Designing a minibinder against a bacterial response regulatory domain-containing protein

Target sequence, possibly one domain of the full protein: MVIMPQKKILVIDDEVIWHRLLEKLLCPLGYLVYAAASCADGIRLAGEVHPDCIVLDFHLQDGDAVSVCTAIRGNRAIGRTPILIFSSDLAAEIEAYSSCRANGFLHKGAGVMAGVCVAIKDILASTVSEPRES

Starting binder, 82 residues: QQHSERRRRRREKLEMAAEMFQFISDTDFDEDDIEEFLEFFKEFLKELKEERGDDEEEDEIRRIVREMIKELVEEEEEKKKQ

Computed backbone of the complex, before any changes:
């Protein structure tokens, strides 16, 4: 019997409502969900759990997504981790791709609940061309 | 131009809030989570009152969100009685 490892999603967002919503939305789909409420905690937790995808709010109380992405990309162990910017700020999309080297951008707006599931699935699929056997 | 962009952003926020609330209503969250959601939506409604809607569709979405929040508050109070 082959046990497939669950994908790990790290949510970095200073609004706790998004932690709880995404946990309830994603865990039933088979994901392990980790949450951090600050840039500093998000960077630390990324280094500890080695997530398969990071869902990152652009504006945080102690910094912004550029500072988090700079730290992630500079850490050799996790620097290639896919990042989905998940923000209420539509104007951040260009900076998400250019400065954060994000793999996707999703607006916190209409269609958000279904949209986040699709975006994560697409990002995870695009980073693996052949499944790994363990 | 700027006025219609501001109106579009308000509508997007209202539609998102309705979707979040529907998900919360359909999902079994614990009492601490519900209280956190109530605080978020109360603050959200306060912002909407300051921005006043300027068309019927926007006013209807506000009514729906207000009604959903009322249901959540009543549901929480019902749980406390049991």
């Amino acid at each position: 019997m082959v046990i497939m490892p669950q994908k790990k999603i790290l949510v970095i967002d200073d609004e706790v409502i998004w932690h709880r919503l995404l946990e309830k939305l994603l865990c039933p789909l088979g994901y392990l969900v980790y949450a951090a409420a600050s840039c500093a905690d998000g960077i630390r937790l990324a280094g500890e759990v080695h997530p398969d995808c990071i869902v990152l709010d652009f504006h945080l109380q102690d910094g912004d997504a550029v500072s988090v992405c700079t730290a992630i990309r500079g850490n050799r162990a996790i620097g290639r981790t896919p990042i989905l910017i998940f923000s209420s700020d539509l104007a951040a999309e260009i900076e998400a791709y250019s400065s954060c080297r994000a793999n996707g951008f999703l607006h916190k707006g209409a269609g958000v609940m279904a949209g986040v599931c699709v975006a994560i699935k697409d990002i995870l699929a695009s980073t693996v061309s052949e499944p790994r056997e363990s | 131009q700027q006025h219609s962009e501001r109106r579009r952003r308000r509508r997007e926020k209202l539609e998102m809030a309705a979707e979040m609330f529907q998900f919360i209503s359909d999902t079994d969250f614990d009492e601490d989570d519900i209280e956190e959601f109530l605080e978020f939506f109360k603050e959200f409604l306060k912002e909407l009152k300051e921005e006043r809607g300027d068309d019927e569709e926007e006013d209807e979405i506000r009514r729906i969100v207000r009604e959903m929040i009322k249901e959540l508050v009543e549901e929480e109070e019902e749980k406390k009685k049991q």

The site combined a helical face of the target, carrying I17, W18, R20, L21, K24 and L25, with the stretch from K108 to M113. On the binder's first helix, M16, M20 and F23 supplied nonpolar contacts, while E12 and E19 hydrogen-bonded to the target backbone. Binder F29, in the following loop, and D33, F37 and F40, on the second helix, lay along the helical face. All structures and binding effects described here were predicted by computation, and none was measured in an experiment.

Each step mutated the reference, meaning the best binder up to that point.

1. F29->M weakened the modelled interaction, and the starting design remained the reference. From the binder's loop, the phenylalanine ring had rested against target R20, L21 and K24. The mutant could not be placed reliably on the target, so its contacts were unknown. A flat, rigid ring may suit this patch, where a leucine adjoins the hydrocarbon stems of two basic residues.

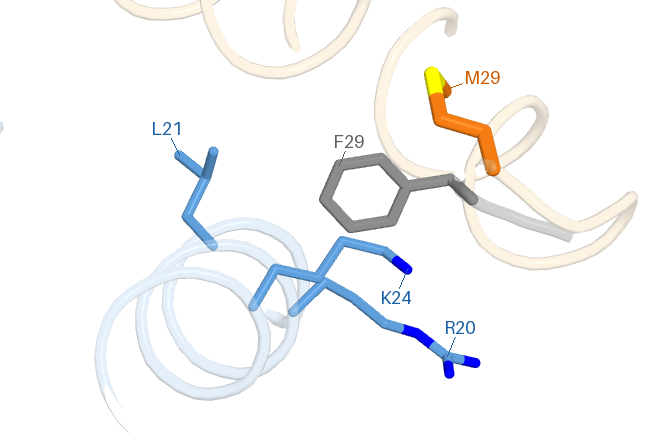
F29->M is shown with the old side chain in gray, the new one in orange, and target R20, L21 and K24 in blue. Here and below, any dashes link polar atoms that lie close in one sampled model; some don't hold up in repeat predictions, and the text doesn't count them.

2. F37->M left the modelled interaction about the same and was not kept. On the binder's second helix, phenylalanine had touched target I17, R20 and L21, whereas methionine reached I17 and R20 only. Meanwhile binder E36 gained a salt bridge to target R20, and binder F41 met target I17. These gains may have offset the loss.

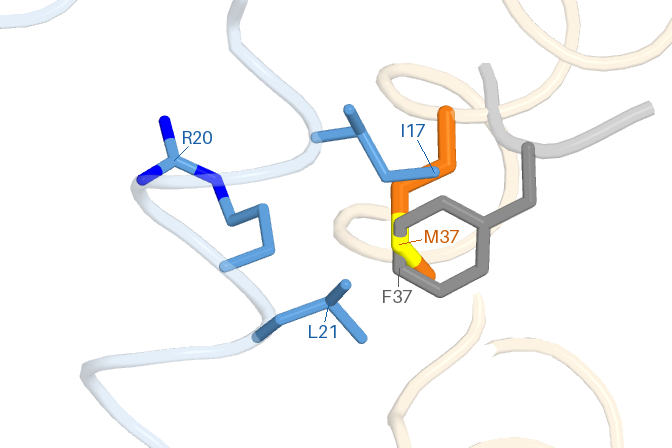
F37->M is shown beside target I17, R20 and L21.

3. With M16->V, the modelled interaction became much weaker, and the mutation was dropped. Methionine had extended from the first helix to target W18, K108, G109 and V112. No dependable binding arrangement emerged for the valine variant. Valine is short, branches next to the backbone and is less favorable in helices, so it probably could not fill the same space.

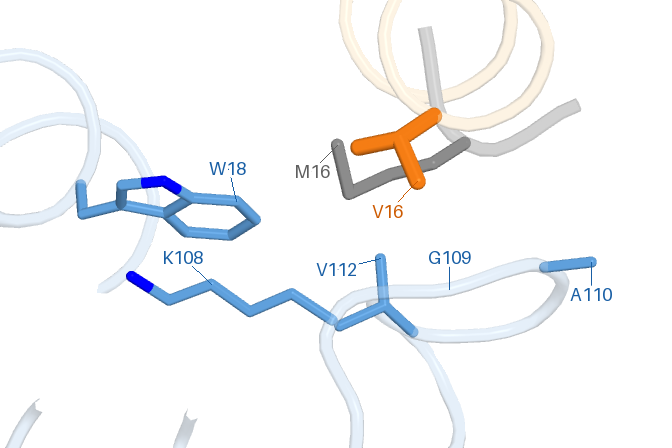
M16->V is shown among target W18, K108, G109, A110 and V112.

4. R8->F + D33->Q gave a weaker modelled interaction, leaving the reference unchanged. On the first helix, F8 reached target W18 and K108, where arginine had made no lasting contact. On the second, neutral Q33 gave up the aspartate's salt bridge and packing with target R20. The binder also shifted: its R6 and E19 gained contacts with target S88 and M113 respectively, but its M16 lost target W18 and K108, and its E12 lost the hydrogen bond to target A110. The new ring may have displaced the methionine, although the effects of the two mutations could not be separated.

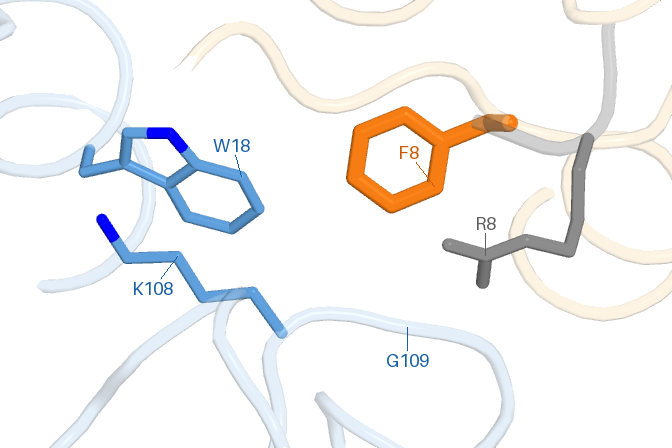
R8->F is shown near target W18, K108 and G109, with the old binder superimposed on the new pose.

5. E43->R made the modelled interaction stronger, and this design became the reference. The glutamate on the binder's second helix had no stable partner on the target, but arginine formed a salt bridge with target E15. Reversing the charge plausibly replaced an unfavorable pairing of acids with an attraction. The gain came even though binder F29 lost touch with target L21.

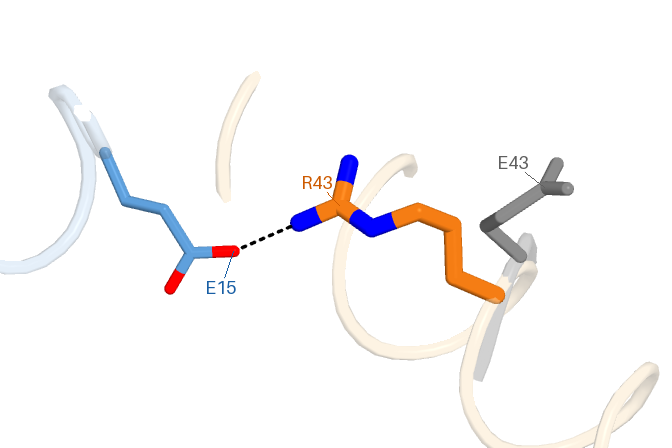
E43->R is shown with target E15.

6. R9->L + E75->L strengthened the modelled interaction, and both mutations joined R43 in the reference. L9, on the first helix, only grazed target L90, where arginine had made no persistent contact. Position 75, on the third helix, had no steady partner before or after. Binder F29 regained target L21 as binder I24 lost it. These small changes did not clearly explain the gain, and neither leucine could be credited alone.

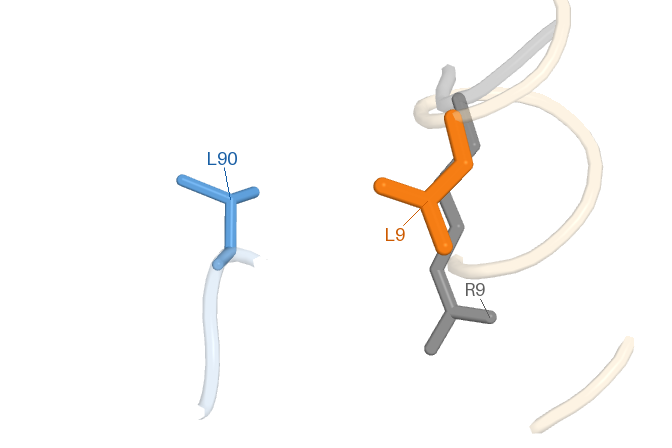
R9->L is shown with target L90.

7. After E12->S + F40->M, the modelled interaction was weaker, so neither mutation was retained. S12, on the first helix, preserved the hydrogen bond to the backbone of target A110 and added one between the two backbones. M40, on the second helix, leaned on target I17 as phenylalanine had. Since no contact disappeared, the contacts alone offered no explanation.

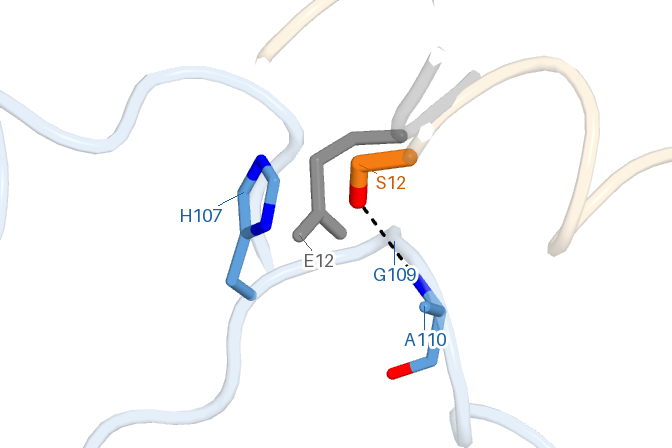
E12->S is shown beside target H107, G109 and A110.

8. F40->M by itself also weakened the modelled interaction and was discarded. Both side chains touched target I17, so the difference presumably lay in the quality of the fit: a broad ring may cover an isoleucine better than a thin, flexible chain does. This mutation could therefore have accounted for the previous result, leaving the effect of the serine unresolved.

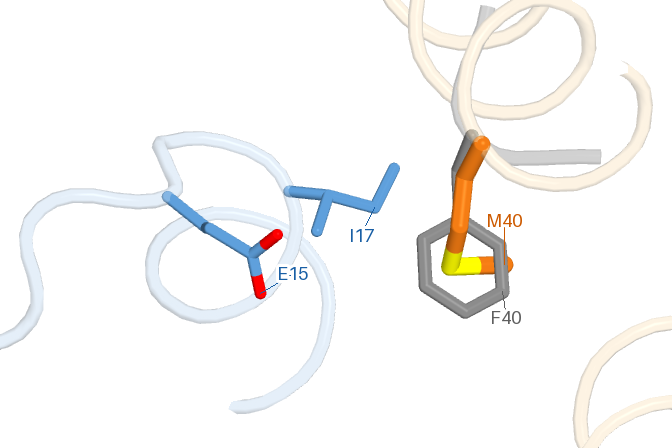
F40->M is shown with target E15 and I17.

9. H3->F + E15->Q produced no appreciable change in the modelled interaction, and the reference stood. Both positions lay on the binder's first helix. Neither residue at position 3 engaged the target steadily, and Q15 touched target A110 just as the glutamate had. That contact apparently did not need a negative charge.

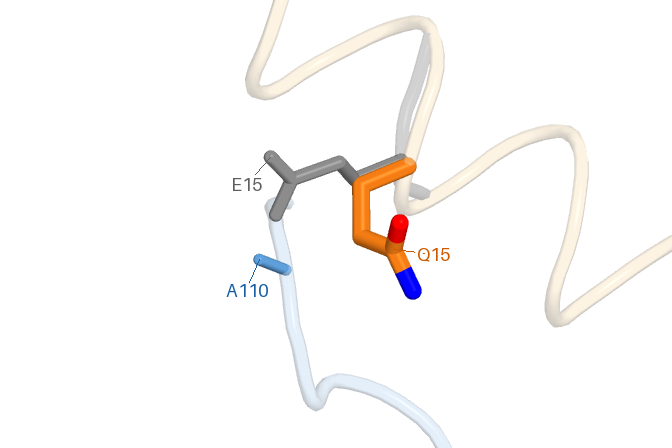
The binder mutation E15->Q is shown next to target A110.

10. M16->F + D28->L weakened the modelled interaction greatly and was not carried forward. F16 kept the methionine's target partners and added A110, while L28, in the loop, retained the backbone hydrogen bond to target K24. Binder E19 and E36 picked up target M113 and V16 respectively. However, binder E15 lost target A110, and binder F29 and F37 both lost target L21. The bulky ring may have changed how the binder was seated, though removing an acid near target K24 could also have mattered.

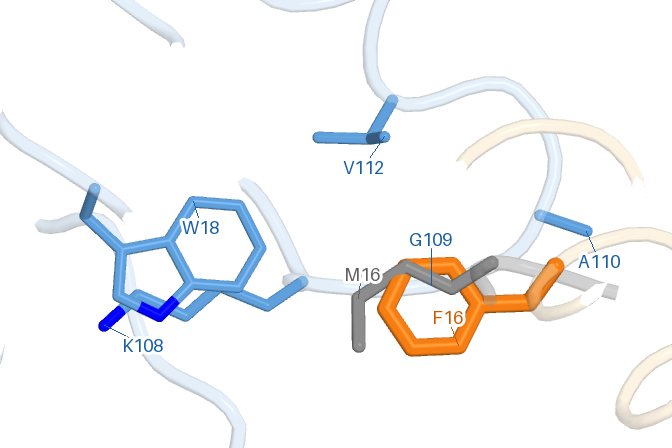
M16->F is shown among target W18, K108, G109, A110 and V112.

11. M20->L + F29->D led to a weaker modelled interaction, and the pair was set aside. On the first helix, L20 held on to target L21 but no longer reached W18. In the loop, D29 formed a salt bridge with target K24 while giving up R20 and L21. Binder D33 also bridged to target K24 but stopped packing against R20. Binder E36 gained target V16, while binder E19 and T27 lost their packing against target G111 and K24 respectively. The new charge pairs seemed not to repay the lost nonpolar contact, though neither mutation was tested alone.

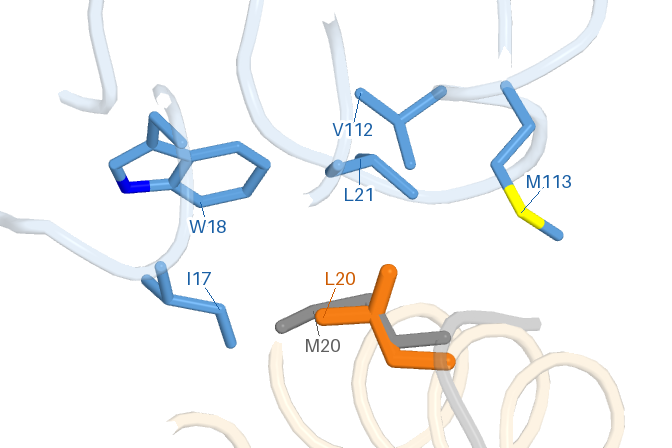
M20->L is shown with target I17, W18, L21, V112 and M113.

12. With M16->Y + R43->D, the modelled interaction was far weaker, and the reference was kept. Tyrosine touched the same target residues as methionine, and binder M20 gained target M113. D43 lost the salt bridge to target E15, putting a negative charge back where a positive one had helped. That loss probably contributed, and the larger ring at position 16 may have added a cost of its own.

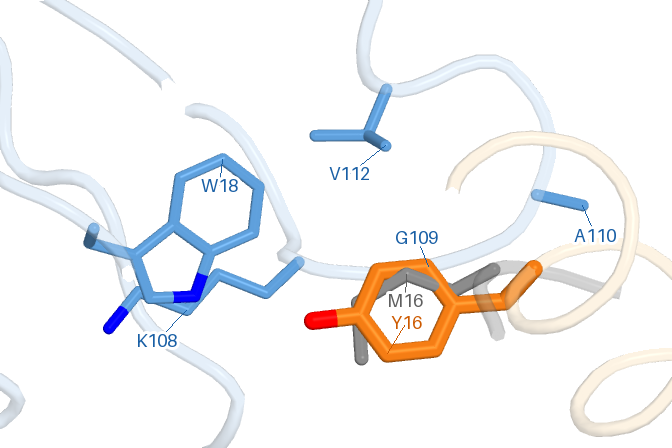
M16->Y is shown among target W18, K108, G109, A110 and V112.

13. E76->L + E78->A left the modelled interaction essentially unchanged and was not adopted. Both positions sat on the binder's third helix and made no sustained contact with the target in either form, which was consistent with the lack of effect.

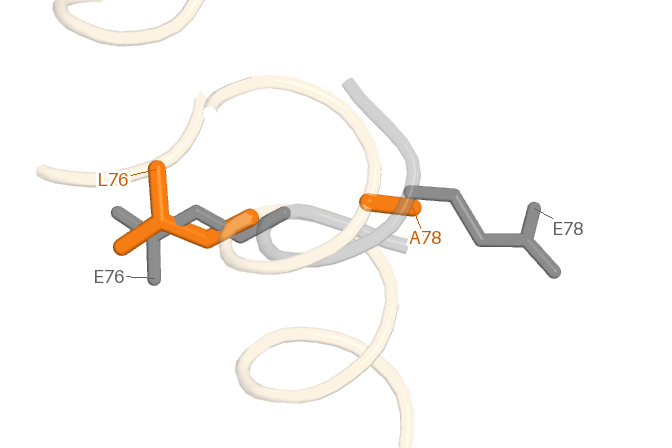
E76->L + E78->A is shown with no target residue near enough to be drawn.

14. M16->L made the modelled interaction much weaker, so methionine stayed. Leucine still met target W18, K108 and G109 but missed V112. Binder E15 lost target A110, while binder E19 gained packing and a hydrogen bond with target M113. Hydrophobicity alone was evidently insufficient here. Taken with the valine and the two aromatic variants, this suggested a space best fitted by a long, unbranched, flexible side chain.

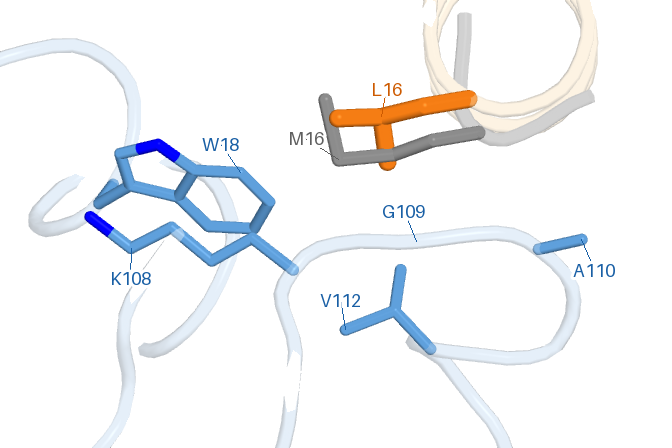
M16->L is shown with target W18, K108, G109, A110 and V112.

15. D33->E kept the modelled interaction at about the same strength, and the reference did not change. The longer acid on the second helix still lay against target R20 but lost the salt bridge, which binder E36 formed instead. Binder F29 also lost target L21. A neighboring acid could apparently take over the pairing with the arginine.

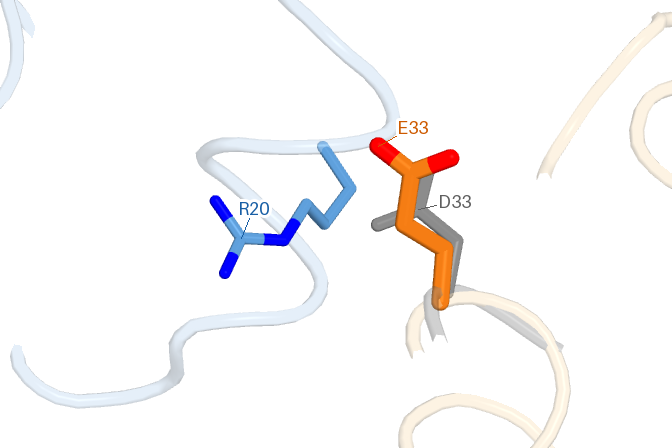
D33->E is shown beside target R20.

16. L9->Q + E12->Q had little effect on the modelled interaction and was not kept. On the first helix, Q9 lost the leucine's faint contact with target L90. Q12 maintained the hydrogen bond to the backbone of target A110 and also rested against that residue. Unless opposing effects cancelled, neither the leucine at position 9 nor the charge at position 12 was essential.

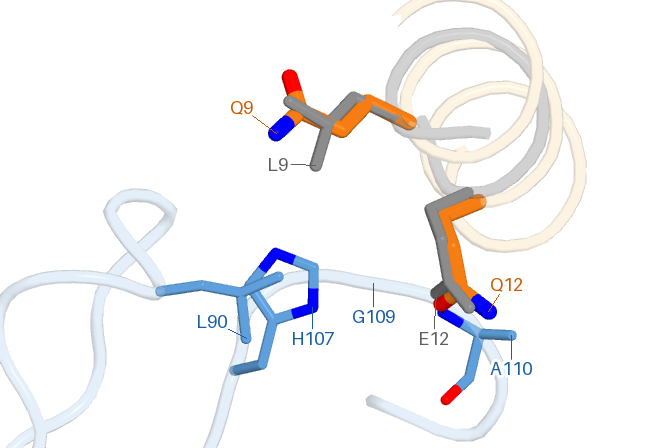
L9->Q + E12->Q is shown with target L90, H107, G109 and A110.

The best design overall was the reference established in step 6, carrying R9->L + E43->R + E75->L. Its modelled interaction was much stronger than that of the starting binder, and its interface was predicted with confidence.

Final binder: QQHSERRRLRREKLEMAAEMFQFISDTDFDEDDIEEFLEFFKRFLKELKEERGDDEEEDEIRRIVREMIKELVELEEEKKKQ

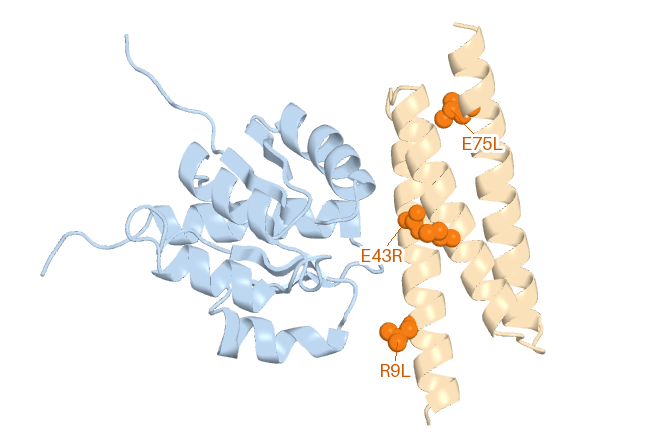
The whole final complex is shown with the target in pale blue, the binder in pale orange, and the side chains that differ from the start as orange spheres.

Against this target, the predictions favored a closely fitted nonpolar center flanked by complementary charges. The clearest preference was for methionine at binder position 16, against target W18, K108, G109 and V112. Phenylalanine was favored at position 29, over target R20, L21 and K24, and at position 40, over target I17, whereas position 37 tolerated methionine. Binder M20 and F23 completed the nonpolar surface, although M20 was never changed alone and F23 was never changed at all.

Around that center, the predictions favored arginine at binder position 43, facing target E15, and were consistent with keeping an acid at position 33 or 36 within reach of target R20. Binder E12 and E19 hydrogen-bonded to the target backbone from A110 to V112, and glutamine appeared acceptable at position 12. The changes to avoid were valine or leucine at position 16, methionine at 29 or 40, and an acid at 43. On the less direct evidence of paired mutations, aromatic rings at 16 and aspartate at 29 were also disfavored, even when they brought new contacts.